# Reshaping a minibinder against a CheX-like domain

The starting design, an 89-residue minibinder, lays a four-stranded sheet across a mostly helical surface of its target, a chemotaxis phosphatase CheX-like domain-containing protein from a Betaproteobacteria bacterium.

Target: MIQSHEIEARLSGVWEALARESREFRLVLDVQPSPVSDGERRIVLPVGLDDPSHRAGVALVISHEDAETLASVMFDLAPAALEQSDIDDACAEACNVFSGCLVEYLPSGYLADIGLPEAMALEGYRKVSLASGVKALFEASQHDRRLAVILFDPMSGFRPGEVA

Starting design: MRIREILEKLRALFGEISEEFVDLAEKVAEEVLKALEEKGIKYIRLKIFLPGNSDFQLAFLRIRTPTRTIRVSLIYYPNQDTISLRIRI

This is the structural model for those sequences.
Amino acid sequence: MIQSHEIEARLSGVWEALARESREFRLVLDVQPSPVSDGERRIVLPVGLDDPSHRAGVALVISHEDAETLASVMFDLAPAALEQSDIDDACAEACNVFSGCLVEYLPSGYLADIGLPEAMALEGYRKVSLASGVKALFEASQHDRRLAVILFDPMSGFRPGEVA
Amino acid sequence: MRIREILEKLRALFGEISEEFVDLAEKVAEEVLKALEEKGIKYIRLKIFLPGNSDFQLAFLRIRTPTRTIRVSLIYYPNQDTISLRIRI
Repeated sequence: MIQSHEIEARLSGVWEALARESREFRLVLDVQPSPVSDGERRIVLPVGLDDPSHRAGVALVISHEDAETLASVMFDLAPAALEQSDIDDACAEACNVFSGCLVEYLPSGYLADIGLPEAMALEGYRKVSLASGVKALFEASQHDRRLAVILFDPMSGFRPGEVA
Repeated sequence: MRIREILEKLRALFGEISEEFVDLAEKVAEEVLKALEEKGIKYIRLKIFLPGNSDFQLAFLRIRTPTRTIRVSLIYYPNQDTISLRIRI
């Protein structure tokens, strides 16, 4: 099993490569997730596992400011030239790349199928995070700029949207 | 950026990893070219991330036509020896 400090370093390296900015991700030992608000974007993707009765998930929670920085770097566009779809695309790609790091934190023996990232409204995200167990929360927030990636517990099942 | 240049960059970026990846990259390029020939092009943007100390390689291609944006993402996860190909039209 990979150690948390290794995942922290990989996540930090991913952000630096994508956004040309140093941020240090750290595992949050208190399993209470940081609050989310209208000041952030939420991108969620499912992770399929070999056992179809188990499903994991990854979320990226990112401030509007950091999302703009990411999009500006990713597409070589000045912030004033960004469209909303540019920012959505950049956040989705970051979520994809972060997911590659996070799936290695799953118990050994799982083969992970990283699914498609989707933006999630605040109320939907609150329902998903309450219904799902948090396996790990890695945070690199600075001041009002929220930046976190969350791995949801595969044993409890990841169920985006309404619980059926 | 010209379509031929895009194909060459995709092949160069991922073709040195394995022959299977070359085949995948070429199939992606063919589908993108087919879509472009049918729609016209406003712009093409290709961004490649090859960080020396990172555990990923990413090529992200955006193509804007009068009616839509075609998005192609190729991600290599070296530690998992896994290639992720995504196309959104």

Binder F49 and F56 cover a hydrophobic patch around target A17 and L18, binder R62 and R71 pair with target D89, and binder Y77 rests on target G100. Every structure and binding outcome here is a computed prediction, not a measurement. Swaps always name binder residues, and each trial is compared with the working design, the best so far.

## Trial 1: K47D, L58Y, S84R

Q: K47 touches target M74 and D76, near the like-charged R20. L58 grazes target L18, E93 and V97, and S84 has no stable partner. What do aspartate, tyrosine and arginine bring?

A: The result is far more likely to bind, by the model, and becomes the working design. Y58 packs against all three of leucine's neighbors and hydrogen-bonds to target E93. D47 meets target F75, and R84 reaches target I114. Fuller packing and relief of charge repulsion may both help, but no swap is isolated.

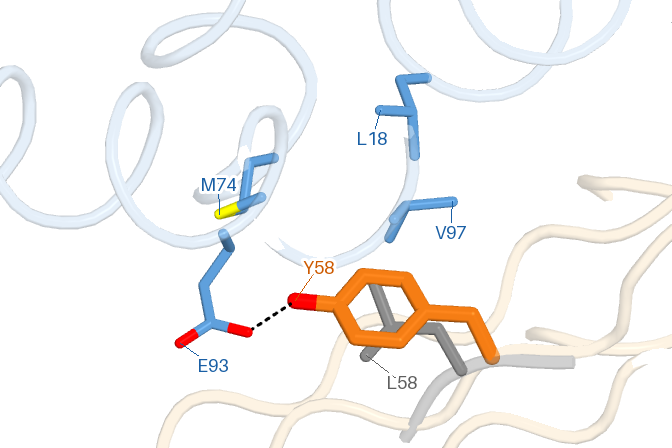
L58Y beside target L18, M74, E93 and V97, with the old side chain gray, the new one orange and target residues blue. These views use one predicted model apiece and draw its polar contacts as dashes; the description keeps to bonds found in a majority of the models.

## Trial 2: F56L, Y58W, R84Q

Q: F56 covers target V14, A17, L18 and V97, Y58 bonds to target E93, and R84 leans on target I114. How does replacing them go?

A: It is computed to be unfavorable, so the working design stays. W58 keeps the bond and adds target M74, and Q84 bonds to target I114's backbone. However, L56 loses target V14 and A17 and the binder shifts, which may outweigh those gains.

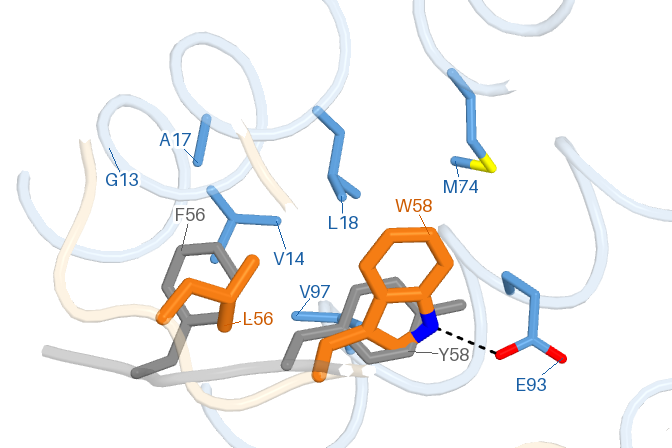
Y58W and F56L among target V14, A17, L18, M74, E93 and V97.

## Trial 3: R86Q

Q: R86 rests on target I114 and hydrogen-bonds to its backbone. Does its charge matter?

A: The score is about level, and R86 stays. Glutamine bonds to target N96 and the G115 backbone and touches L116, apparently an even trade.

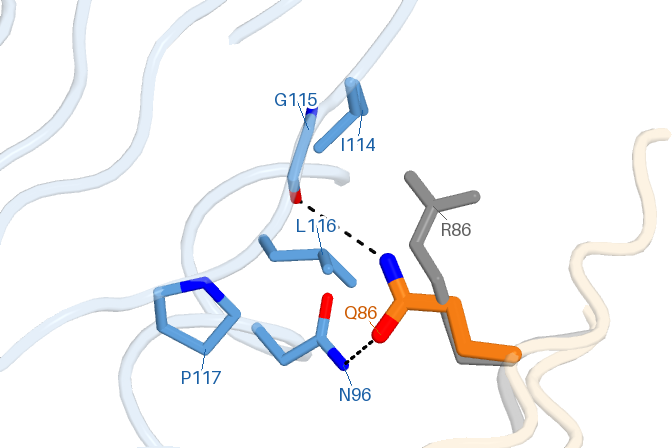
R86Q near target N96, I114, G115 and L116.

## Trial 4: P51R

Q: P51, in the first strand, sits against target A17 and L18. What happens with arginine?

A: This swap is superior by the score and joins the working design. R51 still touches target A17 and now hydrogen-bonds to its backbone. Proline has no hydrogen-bond donor, so supplying one may explain the gain.

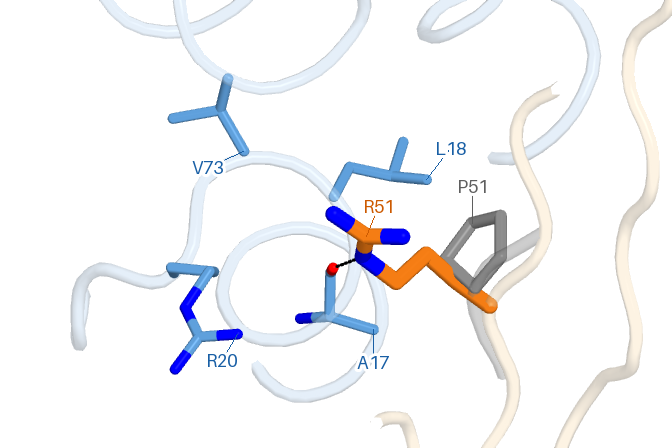
P51R beside target A17, L18, R20 and V73.

## Trial 5: L13V

Q: L13, in the first helix, has no lasting target contact. Does shortening it register?

A: Predicted binding hardly changes, and leucine stays. Valine also makes no stable contact, as suits a position outside the interface.

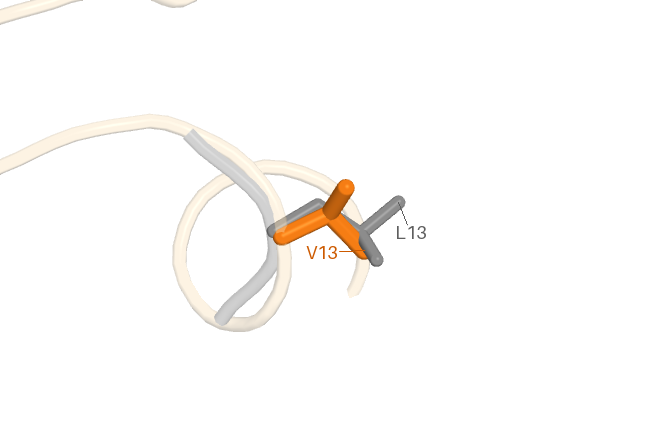
L13V, with no target residue close enough to draw.

## Trial 6: N79F, Q80R, R86Q

Q: N79 touches target R10, Q80 bonds to target G100's backbone, and R86 lies on target I114 and L116. What comes of changing these?

A: The model calls it roughly a tie, so none is kept. F79 adds target C101 and E104, R80 forms a salt bridge with target E104, and Q86 bonds to target N96. Lost backbone bonds to target G100 and I114 may offset these additions.

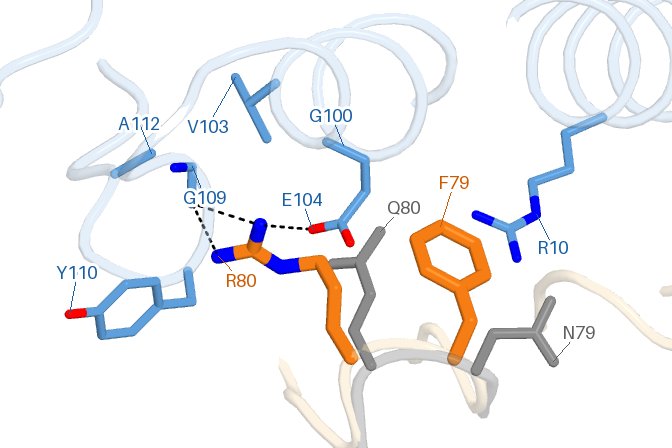
Q80R and N79F near target R10, G100, E104 and G109.

## Trial 7: F14L, F56Y, Y77L

Q: F14 lies against target R20, F56 covers the hydrophobic patch, and Y77 bonds to the backbone of target N96, V97 and G100. How do these aromatic swaps fare?

A: The variant is far less likely to bind, by the model, and is dropped. L14 only brushes target R20, Y56 loses target L18, and L77 touches target G100 without tyrosine's bonds. The missing hydroxyl at 77 is a plausible cause, though all three swaps shed contacts.

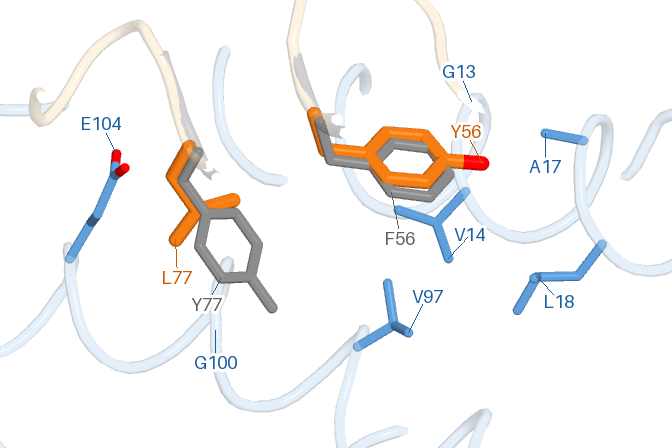
F56Y and Y77L with target V14, A17, L18, V97 and G100.

## Trial 8: I87V

Q: I87, in the fourth strand, has no consistent target partner. What does removing one carbon do?

A: It is computed to be about neutral and is not adopted. Valine likewise finds no partner and, being branched like isoleucine, probably suits the strand equally well.

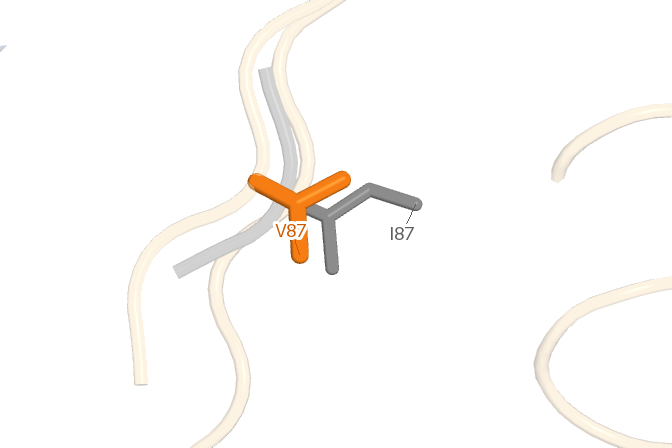
I87V, with no target residue within drawing range.

## Trial 9: Y58R, S73G, N79F

Q: Y58 and S73 both hydrogen-bond to target E93, while N79 touches target R10. What follows with arginine, glycine and phenylalanine?

A: The combination is inferior by the score and is set aside. R58 forms a salt bridge with target E93 but leaves L18, G73 loses serine's bond, and F79 again adds target C101 and E104. Charge pairing may not repay the lost packing, and glycine may also loosen the strand.

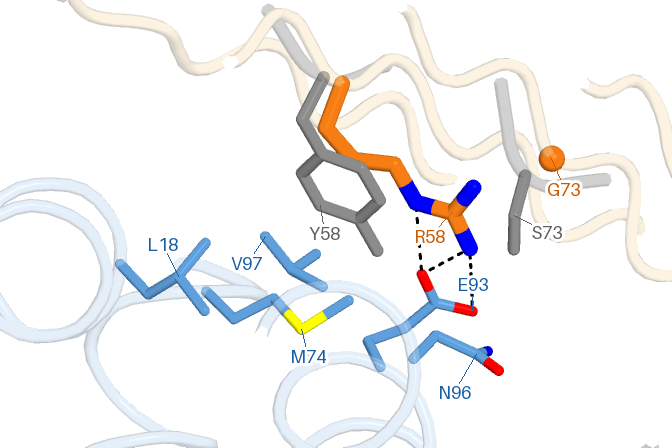
Y58R and S73G near target L18, E93, N96 and V97.

## Trial 10: F49V, R62Q, R84W

Q: F49 touches target L18 and M74, R62 pairs with target D86 and D89, and R84 bonds to target N96 and S99. Where do these swaps leave the design?

A: It is about as likely to bind, by the model, and the working design stands. V49 moves to target F75, and Q62 gives up the salt bridges. W84 spreads over target S99, G100, V103 and I114, perhaps compensating with its broad ring.

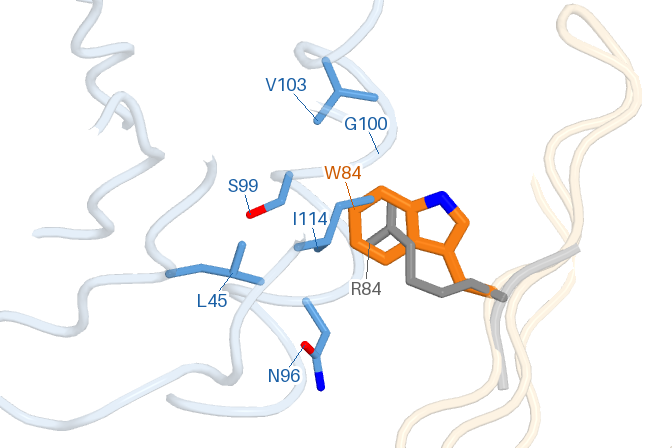
R84W beside target N96, S99, G100, V103 and I114.

## Trial 11: D47F, F56V, R62H

Q: D47 and R62 touch target F75, R62 also holds its salt bridges, and F56 spans the patch. What does redistributing bulk achieve?

A: The score barely moves, and nothing carries forward. V56 retains only target V14, F47 adds target M74, and H62 hydrogen-bonds to target D89. Binder R51 also loses its backbone bond. New packing may compensate, but the contacts do not clearly explain the tie.

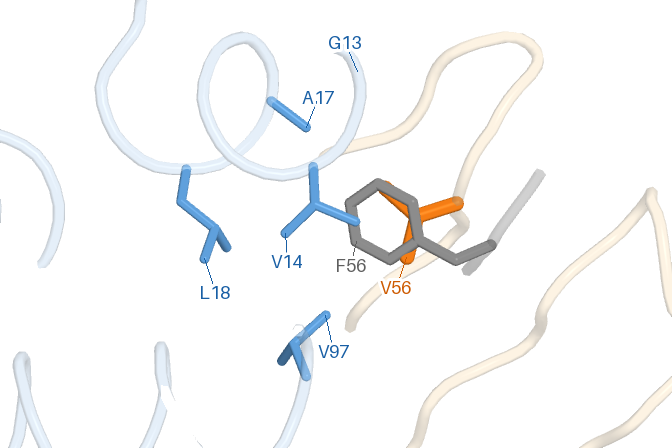
F56V facing target V14, A17, L18 and V97.

## Trial 12: Q80R

Q: Q80 bonds to the backbone of target G100. How does arginine do on its own?

A: The computed effect is negligible, so glutamine stays. R80 exchanges that bond for packing on target E104 and Y110, suggesting that this loop accepts either arrangement.

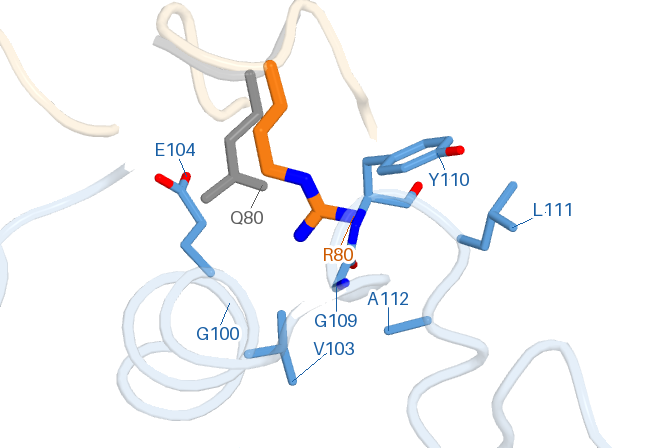
Q80R near target G100, E104 and Y110.

## Trial 13: R51S

Q: R51 touches target A17 and bonds to its backbone. Does side-chain length matter here?

A: Serine is about equal by the score, and R51 stays. S51 preserves the bond, suggesting that hydrogen bonding matters more here than length or charge.

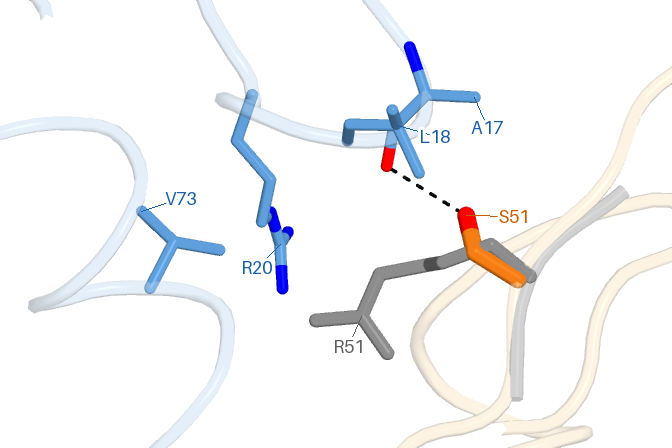
R51S beside target A17, L18, R20 and V73.

## Trial 14: R51K, R84H, R88P

Q: R51 bonds to target A17, R84 to target N96 and S99, and R88 pairs with target E93. What happens when these arginines are replaced?

A: The change is computed to be unfavorable and is discarded. K51 loses its bond and nears the positive target R20. H84 keeps only target I114, and P88 only target L116. Lost polar contacts, repulsion and a proline within a strand could each contribute.

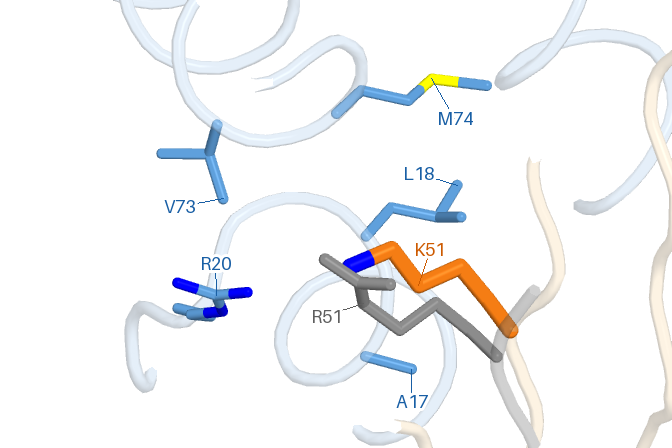
R51K near target A17, L18 and R20.

## Trial 15: F60V, Y77Q, N79D

Q: F60 lies on target M74, F75 and E93, Y77 bonds along the target backbone, and N79 touches target R10. How do more polar or smaller residues perform?

A: They are far inferior by the score and are not kept. D79 gains a salt bridge with target R10, but V60 retains only target E93 and Q77 bonds only to target G100. As in trial 7, losing Y77 is a suspect, though F60's lost packing may matter too.

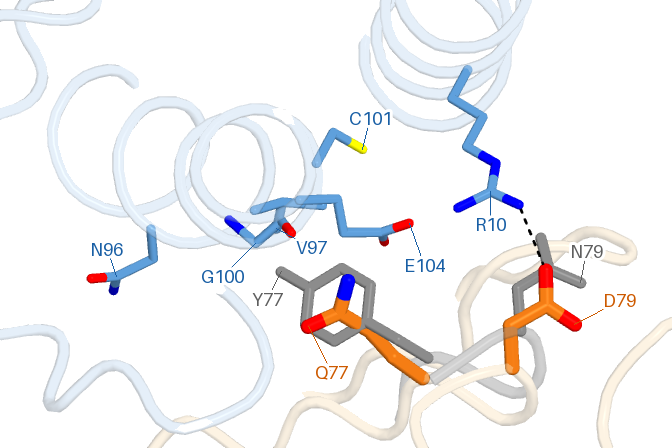
Y77Q and N79D with target R10, N96, V97 and G100.

## What this target wants

The best design, from trial 4, carries K47D, P51R, L58Y and S84R. It has a confidently predicted interface and is far more likely to bind than the start, by the model.

Final design: MRIREILEKLRALFGEISEEFVDLAEKVAEEVLKALEEKGIKYIRLDIFLRGNSDFQYAFLRIRTPTRTIRVSLIYYPNQDTIRLRIRI

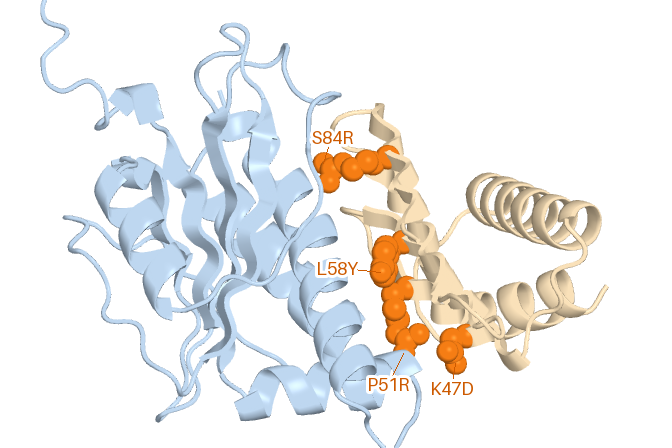
The final complex, with the target pale blue, the binder pale orange and side chains differing from the start as orange spheres.

The predictions favor an aromatic center on the binder: Y58 packing on target L18 and V97 while bonding to E93, F56 and F60 covering neighboring hydrophobic surface, and Y77 bonding to the backbone around target G100. These preferences are inferred from combined swaps, and one combination tolerates valine at 56. The clearest single-swap lesson is at binder 51, where arginine or serine bonding to target A17 is preferred to proline.

At binder 84, arginine or, in one combination, tryptophan appears to suit the surface around target S99 and I114. Binder arginines at 62, 64, 71 and 88 complement the target's acidic residues, although 62 is replaceable in some combinations. Binder positions 13, 80, 86 and 87 tolerate the swaps tried.

The predictions argue against giving up Y77, trading central aromatic packing for a salt bridge and, more tentatively, placing lysine close to target R20.